A glutamate projects from the loop that follows a long, arginine-rich helix in the target, a HigA2-like helix-turn-helix domain-containing protein from Halomonadaceae. Around it lie exposed backbone groups and a patch of alanine and leucine side chains, which a helical minibinder of 90 residues is modelled to cover.

Target sequence: MAPDLDVRELEKRSRLMRVVTRRIALSELGNREIAQRAGIPPQRLSDLLAGKIEQFSVDELQALRDCVEEDSSTPP

Starting binder: SDKELRKELREVLAEVKERIKNYTVPYLEKLLKSGQKKLKNFLAVAKEYKADPEKYLKISIEIQKNQVAIAKTYIGAVEARIAERKAAAQ

Structure prediction before any mutation:
Amino acid sequence: MAPDLDVRELEKRSRLMRVVTRRIALSELGNREIAQRAGIPPQRLSDLLAGKIEQFSVDELQALRDCVEEDSSTPP
Amino acid sequence: SDKELRKELREVLAEVKERIKNYTVPYLEKLLKSGQKKLKNFLAVAKEYKADPEKYLKISIEIQKNQVAIAKTYIGAVEARIAERKAAAQ
């Protein structure tokens, strides 16, 4: 029996999405710079910030979380 | 829930105020422009979600609502600090 990917997968994605999007919303970097550091197109970052959870896998969200956690901007 | 969101927004506001406390006005204005751009994108998507809520999971809609509220809170804090700095310079 295949795992219940719709429910379990979405729960994992929702937790990761909330963490990532909050950190990006509070980031001092603009979305263009964040997208460049994450290695994704600006539109894909916009889709992430829109909460389009169905478009992002758990693995991708984990990588994005790790990227934004390491991108502690340190201007002045 | 609205109660949880309001609590989160108070925490965000306090965190942002402390973070930007000593930022210069030119840097605050840079942050304001960047934040306004992020908010514009969030608002455009929020309109889409309100028009077609059945296209999205409830959690996705909740995340979008939270992002709009957080962006507004961030921008408000930055705007208030700019005003305080400019008033103090007079």

All structures and effects described here are computed predictions, assessed at the interface, and none is measured.

At the start, the binder's Tyr23, Tyr27 and Leu31 surround that glutamate, target Glu28. Binder helix 1 meets target Arg22 and Leu26, helix 2 runs from the Glu28 loop to target Ala50, and helix 3 follows the long target helix from Ser14 to Leu26. Each round makes one mutation in the parent sequence, the best binder so far, and only improvements are carried forward.

The first round changes Val16 to Glu, which appears neutral in the prediction. On binder helix 1, valine only grazes target Leu26, whereas the longer glutamate rests against it. Binder Ser60 also settles against target Gly51, but the added contact brings no clear benefit, and valine stays.

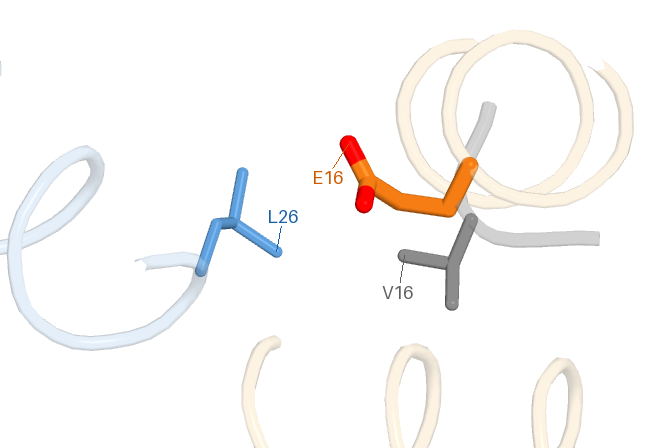
Val16 to Glu beside target Leu26, with the old side chain in gray, the new one in orange and target residues in blue. The close-ups each come from a single predicted structure, whose polar contacts are dashed; the description keeps to bonds found in a majority of the models.

For the binder carrying Lys38 to Leu, predicted association is disfavored relative to the parent sequence. From helix 2, lysine hydrogen-bonds to the backbone of target Ile24, Ser27 and Leu29 and lies against Asn31. Leucine offers only contact with target Ala25. Carbonyls left unpaired where a helix ends suit a positively charged donor, which probably explains why hydrocarbon is a poor substitute.

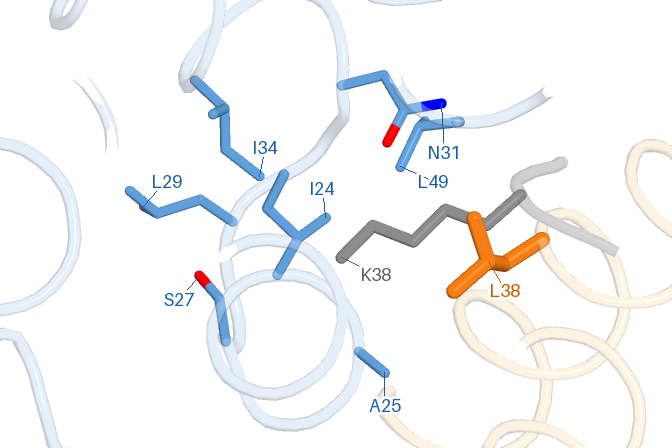
Lys38 to Leu, with target Ile24, Ala25, Ser27, Leu29 and Asn31.

Versus the parent sequence, Ser34 to Ile is predicted to bind better. This helix 2 serine skims target Leu29 and Gly30, and isoleucine extends that light touch to Glu28. A larger nonpolar group may cover the loop better or steady the binder's helix, though such faint contacts cannot settle the cause. Ile34 is carried forward.

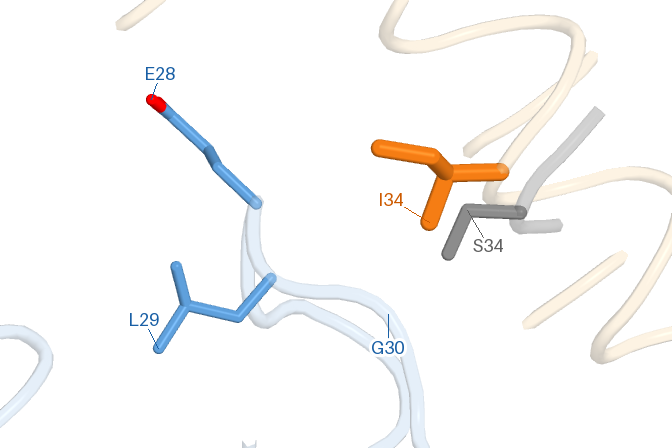
Ser34 to Ile next to target Glu28, Leu29 and Gly30.

Given Gln64 to Val, modelled binding rises. Glutamine on helix 3 only brushes target Leu49 and Ala50, while valine sits against Ala50, and binder Ile63 gains contact with target Thr21. A compact hydrophobic side chain plausibly fits this nonpolar spot better than a flexible amide. Val64 joins the parent sequence.

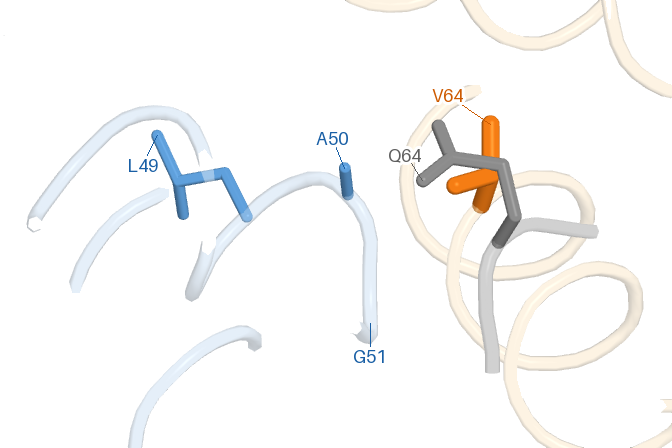
Gln64 to Val, with target Leu49, Ala50 and Gly51.

In the computed comparison, Ala71 to Gln appears to make little difference. The helix 3 alanine has no consistent partner, whereas glutamine reaches target Ala25 and hydrogen-bonds to its backbone. Binder Ile63 meanwhile loses target Thr21, so the gain and loss may cancel. Alanine is retained.

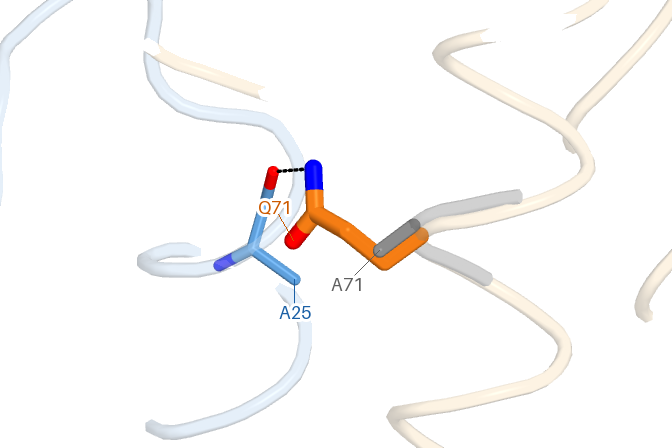
Ala71 to Gln near target Ala25.

With Glu15 to Arg, expected association is on par with the parent sequence. The helix 1 glutamate forms a salt bridge with target Arg22, and arginine instead lies against target Glu70 and pairs with its charge. Having both charges within reach may be why the reversal is tolerated. It is not kept.

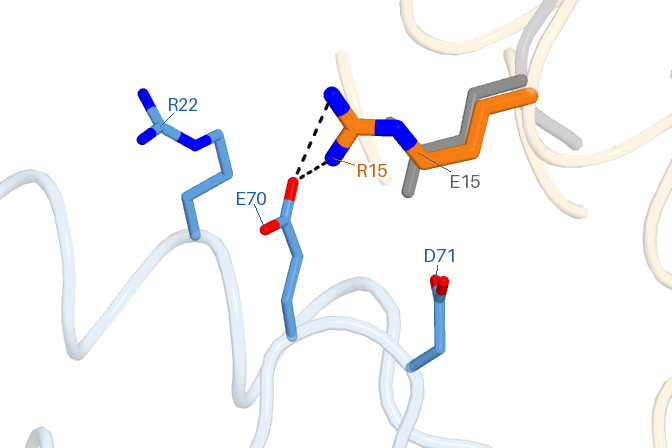
Glu15 to Arg, with target Arg22, Glu70 and Asp71.

Compared with the parent sequence, Ile63 to Thr binds worse in the model. Isoleucine on helix 3 touches target Met17, Thr21 and Gly51. Threonine keeps Thr21 and Gly51 but gives up Met17, while binder Gln67 gains a hydrogen bond to the backbone of target Leu49. These shifts alone do not establish the cause of the decline, and isoleucine stays.

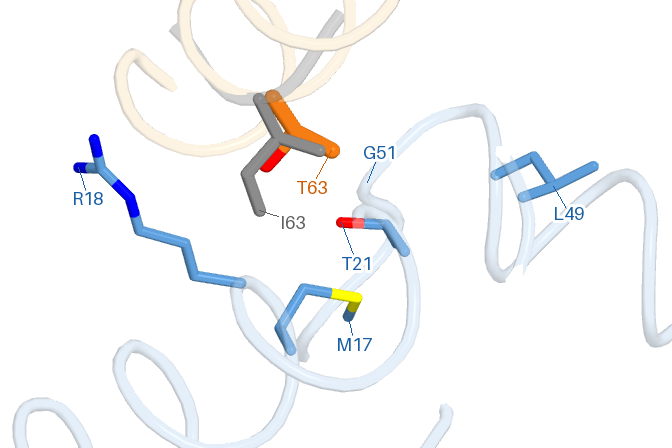
Ile63 to Thr among target Met17, Thr21 and Gly51.

Predicted binding stays level when Leu57 changes to Met. From the binder loop before helix 3, leucine lies at the fringe of target Ile53 and Glu54. The more flexible methionine makes firmer contact with Ile53, but earns no place in the parent sequence.

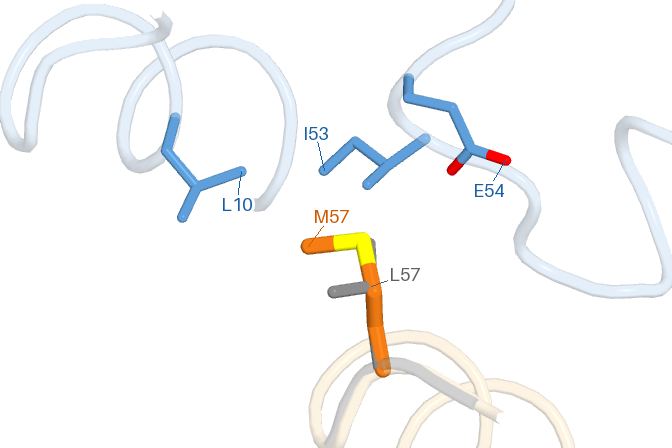
Leu57 to Met, with target Leu10, Ile53 and Glu54.

According to the prediction, Ser60 to Asn appears to compromise binding. Serine on helix 3 hydrogen-bonds to the backbone of target Gly51, and asparagine stays against that glycine without the bond. Binder Ile59 also loses target Ser14, although binder Leu57 gains target Glu54. The short hydroxyl probably suits a close backbone approach that the larger amide disturbs, and serine is retained.

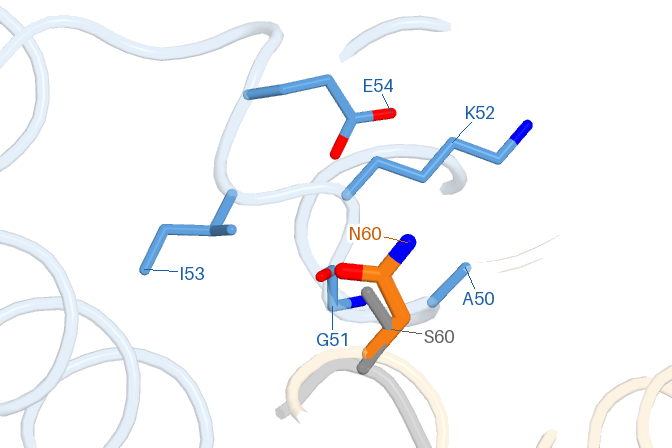
Ser60 to Asn beside the target stretch from Ala50 to Glu54.

For the binder carrying Ile63 to Ser, computed association roughly matches the parent sequence. Serine gives up target Met17 and Thr21 and scarcely reaches Gly51, and binder Ile59 loses target Ser14. Since serine sheds more contact than threonine without the same penalty, lost packing does not explain the results at this position. Ile63 remains.

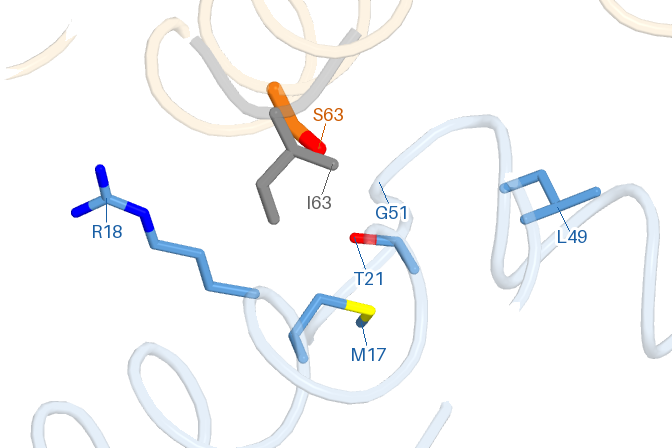
Ile63 to Ser, with target Met17, Thr21 and Gly51.

Against the parent sequence, Phe42 to Leu is expected to bind better. The ring on helix 2 lies against target Ala25 and Leu49, whereas leucine only grazes Leu49. Binder Gln67, however, now rests on target Leu49 and hydrogen-bonds to its backbone, while binder Ile63 loses target Thr21. The smaller side chain may give Gln67 room to settle. Leu42 is carried forward.

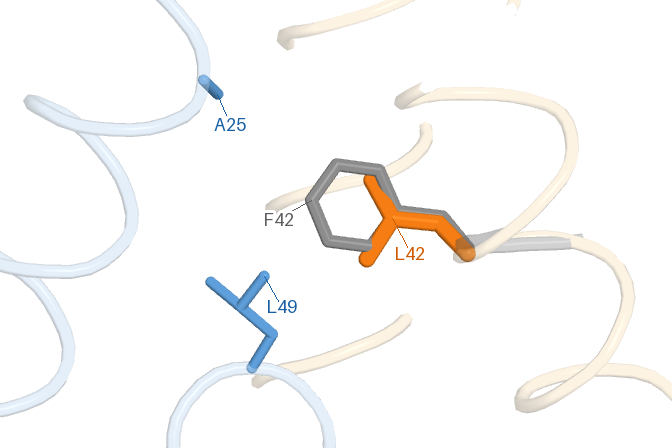
Phe42 to Leu near target Ala25 and Leu49.

Given Glu8 to Tyr, modelled binding holds steady. On helix 1, a salt bridge with target Arg22 gives way to tyrosine lying against the same arginine, and binder Ile70 gains target Ala25. Aromatic rings often pair well with arginine, so one interaction may stand in for the other. Glu8 stays.

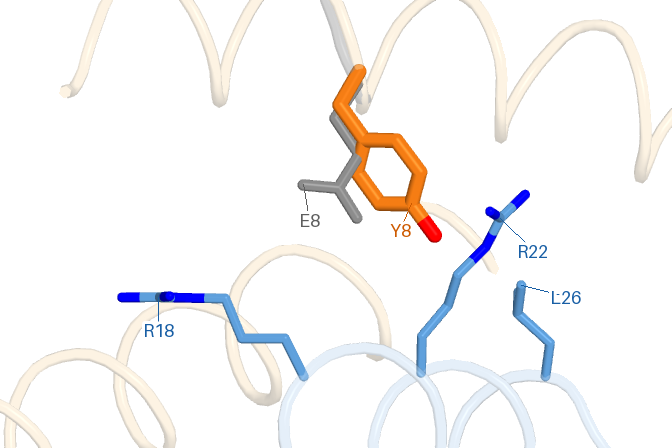
Glu8 to Tyr, with target Arg18, Arg22 and Leu26.

In the model, Tyr27 to Asn appears to be neutral. The helix 2 tyrosine both leans on target Glu28 and hydrogen-bonds to it, while asparagine finds no lasting partner. Other binder residues around that glutamate, including Tyr23, may make this contact dispensable. The parent sequence keeps tyrosine.

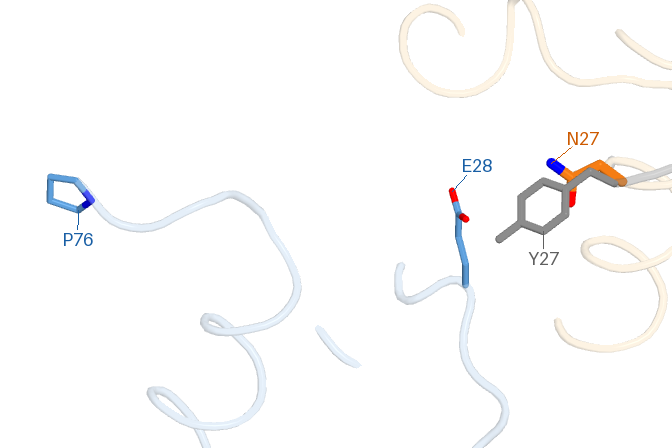
Tyr27 to Asn, with target Glu28 and Pro76.

With Tyr49 to Ile, predicted association is comparable to that of the parent sequence. Tyrosine on helix 2 covers target Ala50 and bonds to its backbone. Isoleucine makes no stable contact, and binder Ile63 loses target Gly51. The contacts do not explain why these losses cost so little. Tyr49 remains.

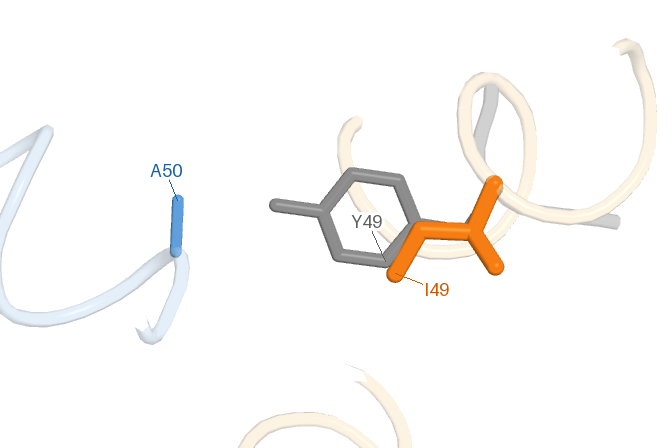
Tyr49 to Ile near target Ala50.

Versus the parent sequence, Glu15 to Asp is computed to bind about equally well. The shorter acid loses the salt bridge with target Arg22 but also avoids the like charge of target Glu70. These effects may offset each other, or, as the arginine variant also suggests, the position may simply be permissive. Glutamate stays.

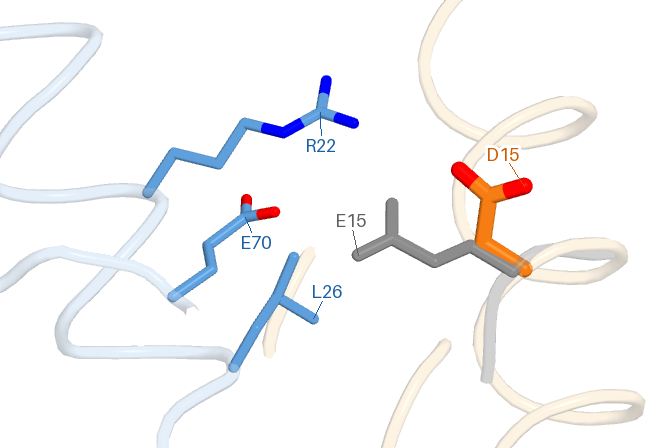
Glu15 to Asp, with target Arg22, Leu26 and Glu70.

Expected binding stays level with Asn66 to Glu. Asparagine on helix 3 hardly reaches target Arg18, while glutamate lies along it and forms a salt bridge. The cost of drawing charged groups out of water may absorb the benefit, and the mutation is set aside.

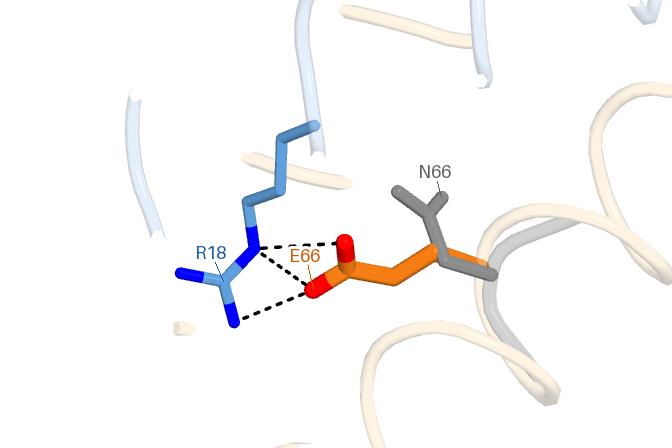
Asn66 to Glu beside target Arg18.

As predicted here, Gln67 to Val appears to leave binding much the same. Valine on helix 3 preserves contact with target Thr21 but loses both the packing and the backbone hydrogen bond at target Leu49. This cautions against crediting those contacts for the earlier gain from Phe42 to Leu. Gln67 is retained.

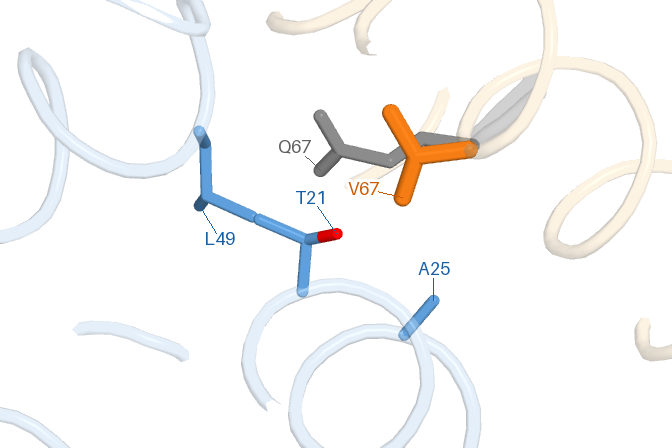
Gln67 to Val, with target Thr21, Ala25 and Leu49.

The best design overall combines Ser34 to Ile, Phe42 to Leu and Gln64 to Val. It ranks far above the start in predicted binding, and its interface is modelled with confidence.

Final binder: SDKELRKELREVLAEVKERIKNYTVPYLEKLLKIGQKKLKNLLAVAKEYKADPEKYLKISIEIVKNQVAIAKTYIGAVEARIAERKAAAQ

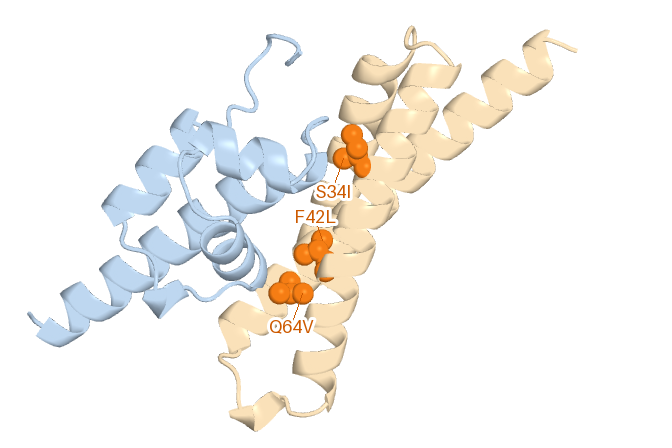
The final complex, with the target in pale blue, the binder in pale orange and the mutated side chains Ile34, Leu42 and Val64 as orange spheres.

The predictions favor a binder that meets this target's exposed backbone with well-placed polar groups: lysine at binder position 38 for target Ile24, Ser27 and Leu29, and a small hydroxyl at position 60 for target Gly51. Around these they favor aliphatic side chains of modest size, with isoleucine at 34 beside the target's Glu28 loop, leucine in place of phenylalanine at 42 near target Leu49, and valine at 64 against target Ala50.

The binder substitutions to avoid are leucine at 38, asparagine at 60 and threonine at 63, although serine is tolerated at 63. Binder Tyr27, Tyr49 and Gln67 each accept the replacement tried, but those changes are untested in combination. Adding or rearranging salt bridges with target Arg18, Arg22 and Glu70 brings no predicted gain, so an extra contact alone is weak grounds for preferring a design.